Q: What chemical problem does this site on SmbP, a metal-binding protein from Bacteroidota, pose for an antibody?

A: Its helices present lysines, glutamates and histidines side by side, with few hydrophobic residues. A charge that complements one side chain can easily repel the next.

Q: What are the sequences?

Target: MEKIIESHKNAAKHLEEAAKHHHEAAKHHEAASHDKAHQSTIKACGHTAVAKDSQKEILKQHVAKK

Starting antibody Fv: VH: EVKLVESGGGLVQPGGSLKLSCAASGITFSNSEFSWVRQTPEKRLEWVAYILPNGGVTYYPDTVKGRFTISRDNAKNSLYLQMSSLRSEDTAMYYCAREGSGSYGSNYFDVWGAGTTVTVSS VL: DIQMTQSPSSLSASLGGKVTITCKASQDVDRYLAWYQHKPGKGPRLLIQYASRLAPDIPSRFTGSGSGRDYSFSISNLEPEDIAIYYCLQDSLDYTFGGGTQLEIK

Backbone model:
């Protein structure tokens, strides 16, 4: 119920942050700033992983008895 | 209501160590990102550490990298900042802060504690 | 290593008046800019996020605008409770706060 809504909001938040950091990484690669590009990539992948955790929680609640 | 309470501040000599704690209540702690932010005596705000909800990625500015370690214990709803090799410029009011939901991937701090003071002086 | 230049460092205004504070970033921050109010003995309070979006429960007399490197924050209908230090924060790359603006009400 409220936990499902929170999990969806959390997934959306982290997917948006992941997208932002991928855009940063692309800009850094274009500028040949490879150390900064690597940092942005790690941030993007970290947010993606957190979003996946929220998606797993949503799937658990959809499978649970209602 | 969401509440963050910092503790562990105090007076320490240069080169010393100190561990700050932040206790959270009224939130789903394990779903939240947290940072430590400090206010210097000159009233400047400086971000000093960041941690993802699962603790898998941490970030630091170069000014504290290698000296400060942020960590979390989701079972205790607690956030920590281990500070070592302290310098006089680390003197500040230290706040823990939660990142709120943002638009377009924005990262902002929507909940803050009242702070704990760290003084580094000989 | 984005630097934020916040202006002015202090200002004084009359009750019911309007003030404007600016922040200039050293590079484009793509509207990743927030505004905070800080009063003694409390943690900072979020007022504006993503350049112009009002935070929950914040009165509409607080406004933000801007894009690129140049951002503005205004308070209209000034009240005694508005006495505080105000900060901008960029979150395009890590976090950088502006130097702060002390608001006085005379």
């Amino acid at each position: 119920m409220e936990k499902i809504i929170e999990s969806h909001k959390n997934a959306a938040k982290h997917l948006e942050e992941a997208a932002k950091h991928h855009h940063e990484a692309a800009k850094h690669h274009e500028a040949a700033s490879h150390d900064k590009a690597h940092q942005s990539t790690i941030k993007a992948c970290g947010h993606t992983a957190v979003a996946k955790d929220s998606q797993k929680e949503i799937l658990k609640q959809h499978v649970a008895k209602k | 209501e969401v509440k963050l309470v910092e503790s562990g501040g105090g007076l320490v000599q240069p080169g010393g160590s100190l561990k700050l704690s932040c206790a959270a209540s009224g939130i789903t702690f394990s779903n939240s990102e947290f940072s430590w932010v400090r206010q210097t005596p000159e009233k400047r705000l400086e971000w000093v550490a960041y941690i993802l909800p699962n603790g898998g990625v941490t970030y630091y500015p170069d000014t504290v990298k290698g000296r400060f370690t942020i960590s979390r214990d989701n079972a205790k709803n607690s956030l920590y900042l281990q500070m070592s090799s302290l310098r006089s410029e680390d003197t500040a009011m230290y706040y823990c802060a939660r990142e709120g939901s943002g638009s377009y991937g924005s990262n902002y701090f929507d909940v803050w504690g009242a702070g704990t003071t760290v003084t580094v002086s000989s | 290593d984005i630097q934020m230049t916040q202006s002015p460092s202090s200002l004084s205004a009359s009750l019911g008046g309007k003030v404007t504070i600016t922040c200039k970033a050293s590079q484009d921050v793509d509207r990743y800019l927030a505004w905070y109010q800080h009063k003694p003995g409390k943690g900072p309070r979020l007022l504006i996020q993503y350049a112009s979006r009002l935070a929950p429960d914040i009165p509409s007399r607080f406004t933000g605008s801007g894009s690129g490197r140049d951002y503005s924050f205004s308070i209209s209908n000034l009240e005694p409770e508005d006495i505080a230090i105000y900060y901008c924060l960029q979150d395009s790359l890590d976090y950088t706060f502006g130097g702060g603006t002390q608001l006085e009400i005379k």

A: Numbering runs sequentially along each chain, rather than by an antibody convention. All structures and effects here come from a structure prediction model, and real binding may differ.

Q: What do heavy-chain E33D and Y59D do, in CDR-H1 and CDR-H2?

A: Predicted affinity increases. Heavy-chain Y59 only packs against target K43, whereas the aspartate adds a salt bridge to it and a hydrogen bond to target Q39, which also bonds to the heavy-chain T58 backbone. The shorter heavy-chain D33 keeps its salt bridge to target K13, stays near the like-charged E17 and loses packing on H14. The new polar contacts plausibly help, though neither edit is isolated. This mutant becomes the incumbent.

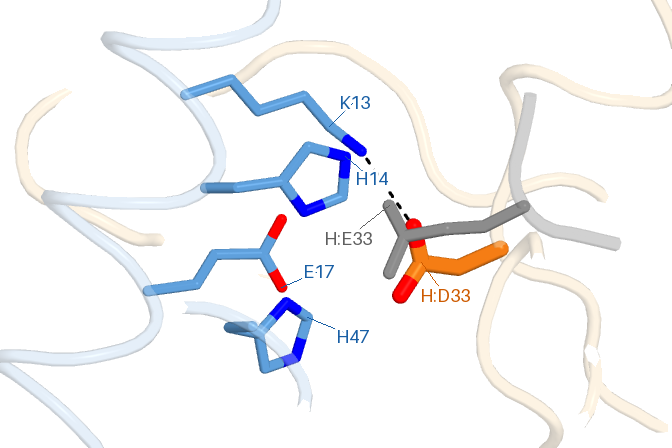
Heavy-chain E33D beside target K13, H14, E17 and H47, with the old side chain gray, the new one orange and target residues blue. Only one of the repeated predictions is pictured each time, with dashes for its possible hydrogen bonds; the text counts only contacts that most of the models share.

Q: And heavy-chain D33T with L52V?

A: Predicted affinity decreases, and the complex has no reliable pose. Threonine cannot keep the salt bridge to target K13, and valine may be too short to pack against target G46, H47 and V50 as leucine does. Either could be responsible.

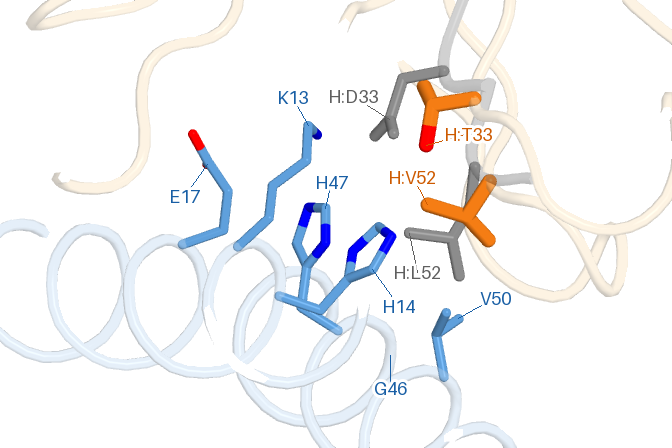
Heavy-chain L52V and D33T with target K13, H14, E17, G46, H47 and V50.

Q: What about heavy-chain Y104R, in CDR-H3?

A: Predicted affinity is about unchanged, so the incumbent stays. The tyrosine's backbone hydrogen bond to target E16 gives way to glancing contact with E16 and K20. Arginine could pair with the glutamate, but no salt bridge appears.

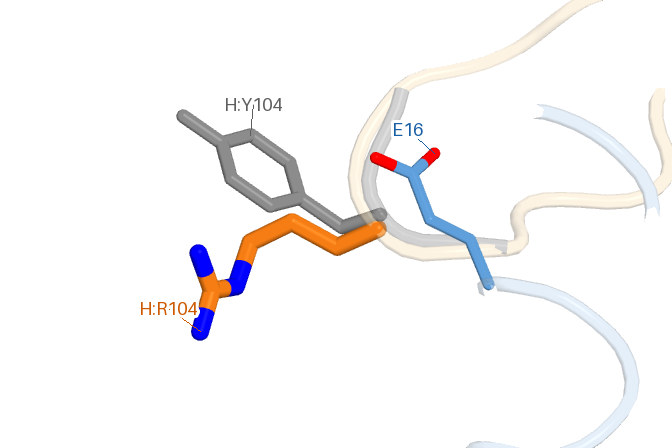
Heavy-chain Y104R near target E16.

Q: How does heavy-chain D59M fare?

A: It decreases predicted affinity. Methionine still packs against target Q39 and K43, but forms neither the hydrogen bond nor the salt bridge. Heavy-chain T58 also loses its bond to Q39, and V57 its packing on K43. Packing alone seems a poor substitute for aspartate's polar contacts.

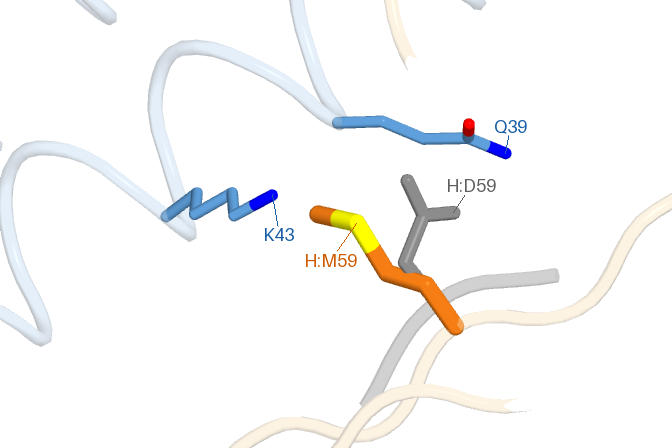
Heavy-chain D59M with target Q39 and K43.

Q: Suppose heavy-chain D59E is paired with light-chain Y32M, in CDR-L1?

A: Predicted affinity decreases. Glutamate keeps the salt bridge to target K43 but loses Q39, while methionine packs on target K20 as tyrosine does. Heavy-chain N107 gains a hydrogen bond to target E17. Aspartate's length may matter as well as its charge, though the light-chain edit could contribute.

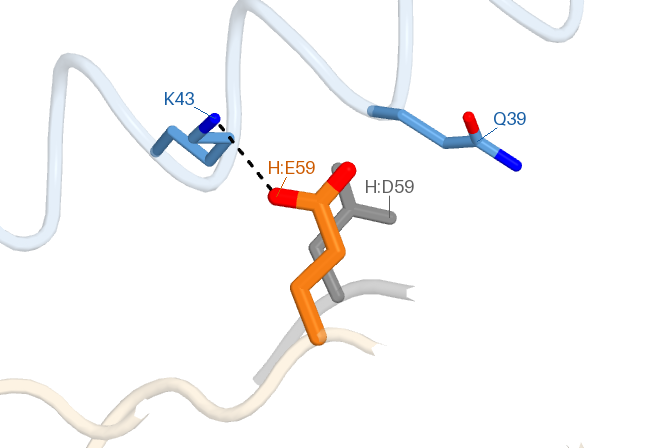
Heavy-chain D59E with target Q39 and K43.

Q: What follows from heavy-chain L52Y and S106Q?

A: A large decrease in predicted affinity, with no dependable pose. Tyrosine may overcrowd leucine's place against target G46, H47 and V50. Glutamine also enlarges a CDR-H3 residue that only grazes target K20, so the cause is uncertain.

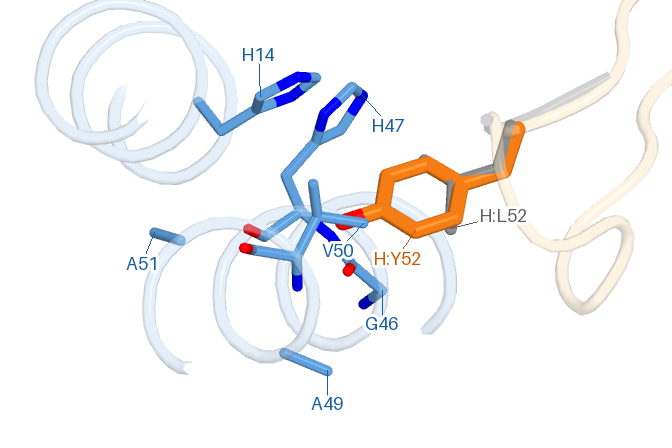
Heavy-chain L52Y, laid onto the earlier design's pose, with target H14, G46, H47, A49, V50 and A51.

Q: And heavy-chain N54L with Y104I?

A: Together they decrease predicted affinity. Leucine packs on target V50, which asparagine hardly reaches, and isoleucine preserves the backbone bond to target E16. Heavy-chain G105 and N107 add hydrogen bonds to target E16 and E17, respectively. These contacts do not explain the decrease.

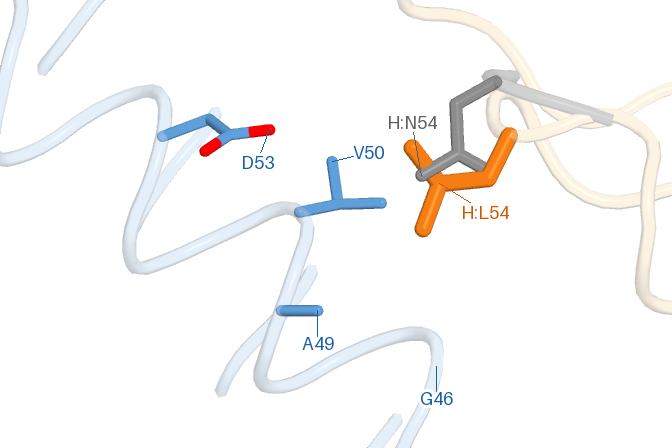
Heavy-chain N54L with target G46, A49, V50 and D53.

Q: What does heavy-chain N107S do?

A: Predicted affinity increases, making this the incumbent. Asparagine only brushes target E17, K20 and H21, while serine hydrogen-bonds to K20. The heavy-chain G105 backbone also bonds to K20, and heavy-chain E99 gains a salt bridge to target K13, although light-chain D91 loses its bridge to K20. The smaller side chain may let CDR-H3 settle better against the helix.

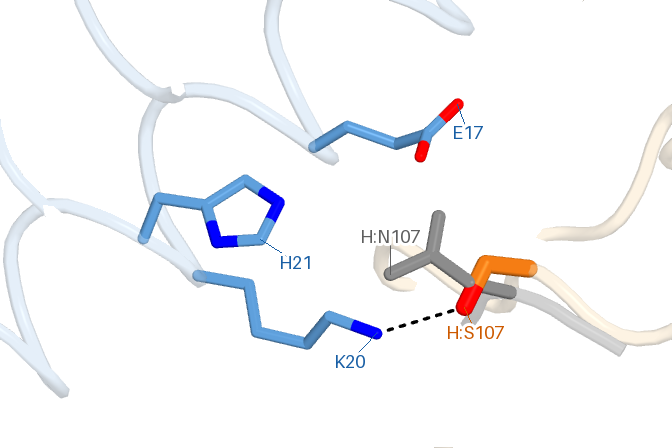
Heavy-chain N107S with target E17, K20 and H21.

Q: How about heavy-chain Y104E with light-chain S92Y, in CDR-L3?

A: Predicted affinity decreases sharply. Glutamate keeps the backbone bond to target E16, and tyrosine turns serine's faint contacts into hydrogen bonds with target E24 and K27. However, heavy-chain V57 loses its packing on target K43, T58 its bond to Q39, and D59 its packing on Q39. Those losses, or placing an acid near target E16, may outweigh the gains.

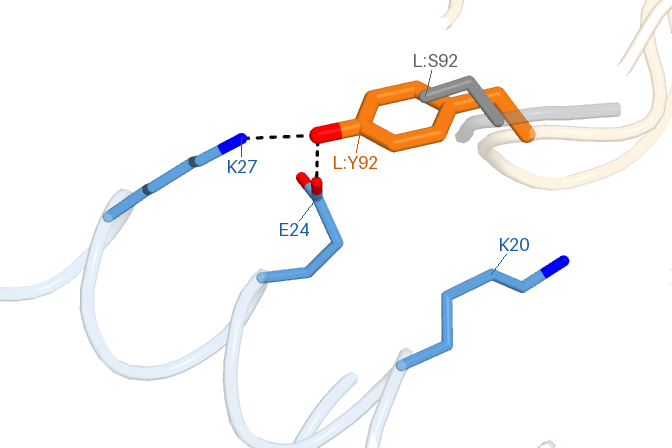
Light-chain S92Y with target K20, E24 and K27.

Q: What happens with heavy-chain L52T, G100Y and S101E?

A: There is a large decrease in predicted affinity, and the pose becomes uncertain. Threonine offers less hydrophobic surface than leucine to target G46, H47 and V50, and the other edits enlarge two small residues that skim target K13. No single cause can be separated.

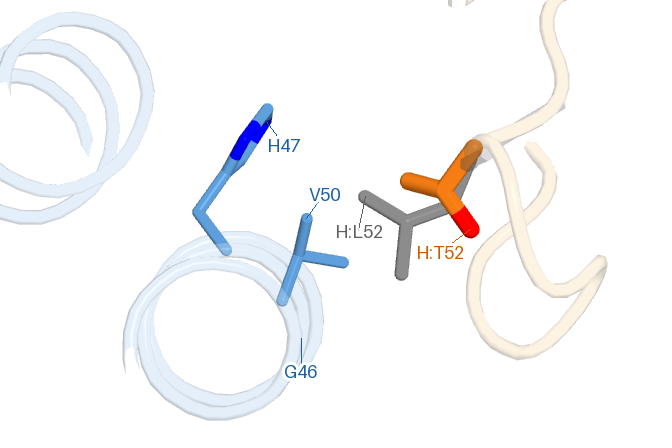
Heavy-chain L52T, laid onto the earlier design's pose, with target G46, H47 and V50.

Q: And heavy-chain G100F with light-chain L93I?

A: Predicted affinity decreases greatly. Phenylalanine finds no lasting contact where glycine skims target K13, and isoleucine keeps leucine's packing on target E24 but loses H28. Heavy-chain E99 and S107 lose their bonds to target K13 and K20, although heavy-chain S101 now packs on K13 and light-chain D91 regains its salt bridge. An aromatic ring replacing glycine may distort CDR-H3.

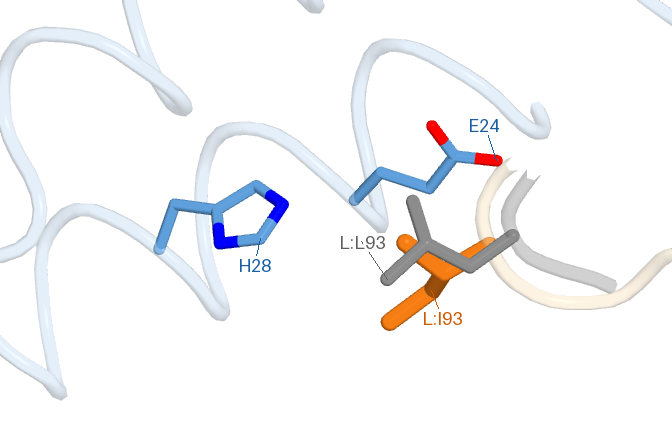
Light-chain L93I with target E24 and H28.

Q: What about light-chain R31K, in CDR-L1?

A: Predicted affinity holds about level, and the incumbent remains. Neither side chain makes a persistent target contact, and the charge is conserved.

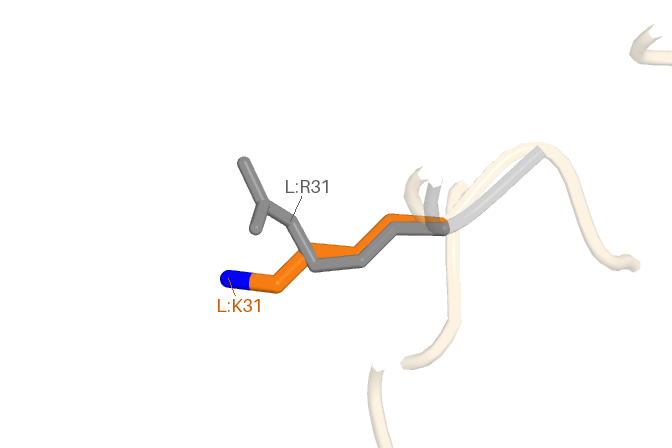
Light-chain R31K, with no target residue close enough to draw.

Q: What comes of heavy-chain P53S with light-chain S92T and L93D?

A: An increase in predicted affinity, and a new incumbent. Where light-chain L93 packs on target E24 and H28, aspartate hydrogen-bonds to H21, H28 and S40 and makes a backbone bond with K43. Histidine and serine can donate hydrogen bonds to a carboxylate, which may offset the nearby charge of target E24. Light-chain T92 adds a backbone bond to target K20 and packs on E24.

Heavy-chain S53 gives up most of proline's contact with target H14 and V50, while heavy-chain N54 now packs on V50. Heavy-chain D33 and light-chain D94 lose their salt bridges to target K13 and K43, respectively. The credit belongs to the three edits together.

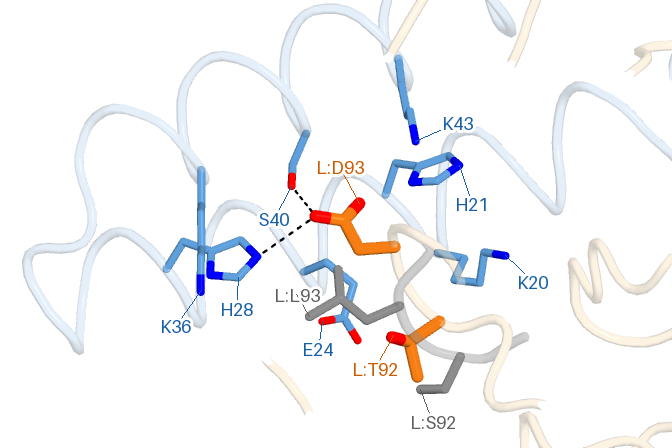
Light-chain L93D and S92T with target K20, H21, E24, H28, K36, S40 and K43.

Q: How do heavy-chain S101P and light-chain D91F fare?

A: Predicted affinity decreases. Proline grazes target K13 as serine does, and phenylalanine keeps the backbone bond to target K20. Elsewhere, heavy-chain G105 loses its bond to K20 and light-chain D93 its packing on target S40, while heavy-chain N31 and S107 gain contacts with target N10 and E17. This mixed exchange offers no clear explanation.

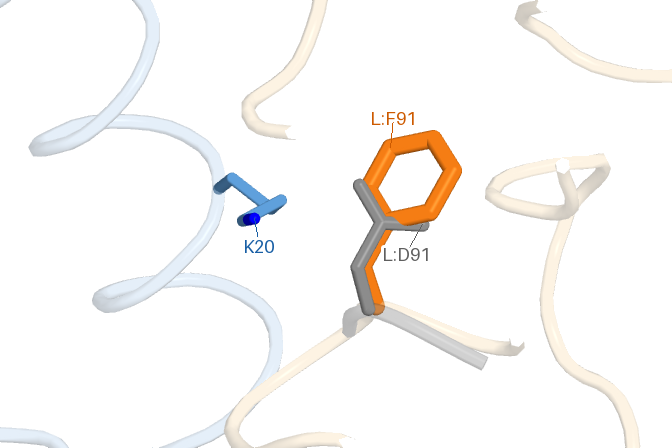
Light-chain D91F near target K20.

Q: And heavy-chain E99V?

A: The edit decreases predicted affinity. Valine has no stable target contact, so it removes both the like-charge pairing with target E17 and the salt bridge to K13. Heavy-chain S101 picks up packing on K13, but heavy-chain Y104 loses its bond to target E16. The acid appears worth its repulsion.

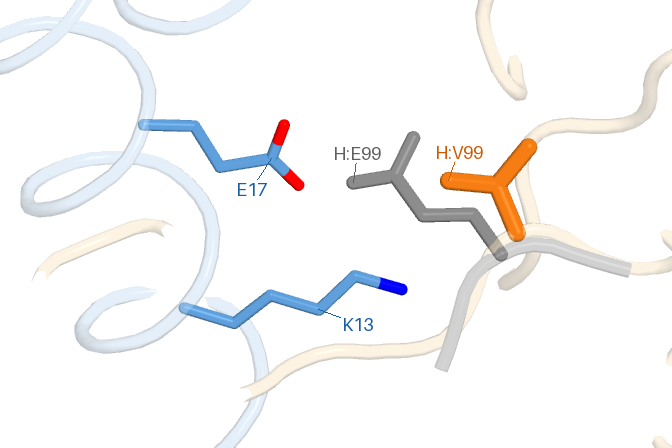
Heavy-chain E99V with target K13 and E17.

Q: What about heavy-chain G105L with light-chain T92D and D93L?

A: Predicted affinity decreases steeply. Light-chain L93 packs on target E24 and H28 but cannot sustain aspartate's hydrogen bonds. Light-chain D92 trades threonine's contacts for a salt bridge to target K27. Heavy-chain L105 packs on target E16 instead of bonding to K20, and heavy-chain E99 loses its bridge to K13. Dismantling so many polar contacts probably accounts for the result.

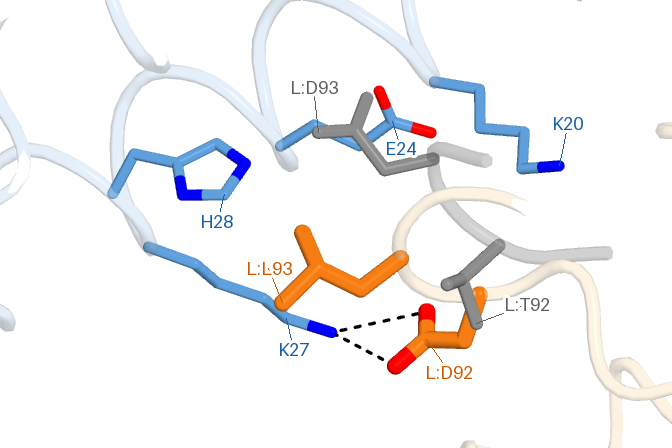
Light-chain D93L and T92D, with the old binder laid onto the new pose, beside target K20, E24, K27 and H28.

Q: What does heavy-chain G105H do?

A: Predicted affinity decreases. The backbone bond moves from target K20 to E16, heavy-chain Y104 loses its own bond to E16, and light-chain D93 stops packing on target S40. Heavy-chain D33 regains its bridge to target K13 and S107 bonds to E17, apparently without compensating. Glycine may allow a loop shape that larger residues disturb.

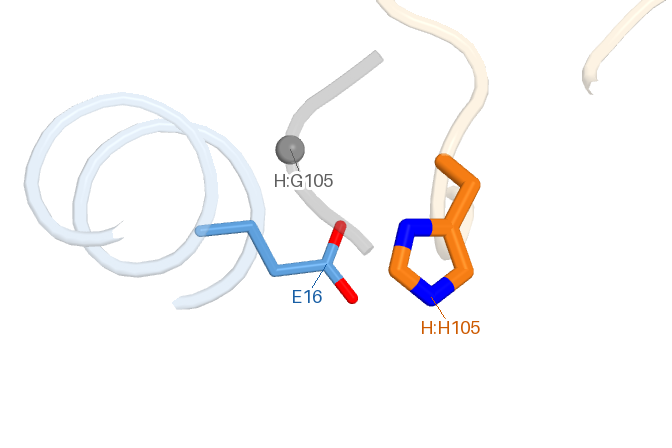
Heavy-chain G105H near target E16, with the old binder laid onto the new pose.

Q: And light-chain D94F?

A: It brings a decrease in predicted affinity. Both side chains make only marginal contact with target K43, but light-chain D93 loses its hydrogen bonds to target H21 and S40, and light-chain T92 swaps its bond to K20 for one to E24. The effect seems to pass through these neighbors.

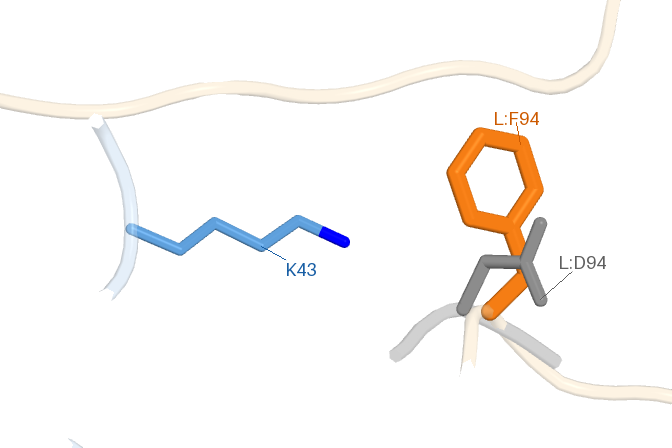
Light-chain D94F near target K43.

Q: Which design is best overall?

A: The incumbent carrying heavy-chain E33D, P53S, Y59D and N107S with light-chain S92T and L93D. Its predicted affinity is far higher than the starting design's, and its interface is modelled with confidence.

Its sequence: VH: EVKLVESGGGLVQPGGSLKLSCAASGITFSNSDFSWVRQTPEKRLEWVAYILSNGGVTDYPDTVKGRFTISRDNAKNSLYLQMSSLRSEDTAMYYCAREGSGSYGSSYFDVWGAGTTVTVSS VL: DIQMTQSPSSLSASLGGKVTITCKASQDVDRYLAWYQHKPGKGPRLLIQYASRLAPDIPSRFTGSGSGRDYSFSISNLEPEDIAIYYCLQDTDDYTFGGGTQLEIK

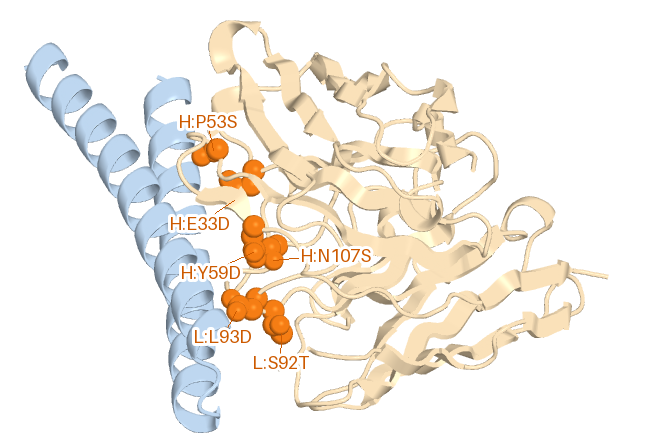
The whole final complex, with the target pale blue, the binder pale orange and side chains that differ from the start as orange spheres.

Q: What does this target want from a binder?

A: The predictions favor well-placed acids and small polar residues around one hydrophobic patch. Heavy-chain 59 suits aspartate, against target Q39 and K43, and heavy-chain 99 suits glutamate, against K13. Target K20 is held by serine at heavy-chain 107 and by backbone bonds from heavy-chain G105 and light-chain D91 and T92. Aspartate at light-chain 93 fits target H21, H28 and S40, though its benefit is seen only alongside other edits.

Leucine at heavy-chain 52 covers target G46, H47 and V50. Every mutant replacing it loses a reliable pose, although each carries other edits too. The predictions also disfavor bulk at heavy-chain G100 and G105, with less certainty for G100, and hydrophobic replacements for heavy-chain D59 and E99 or light-chain D94. A new contact is a doubtful gain when it disturbs the polar bonds around it.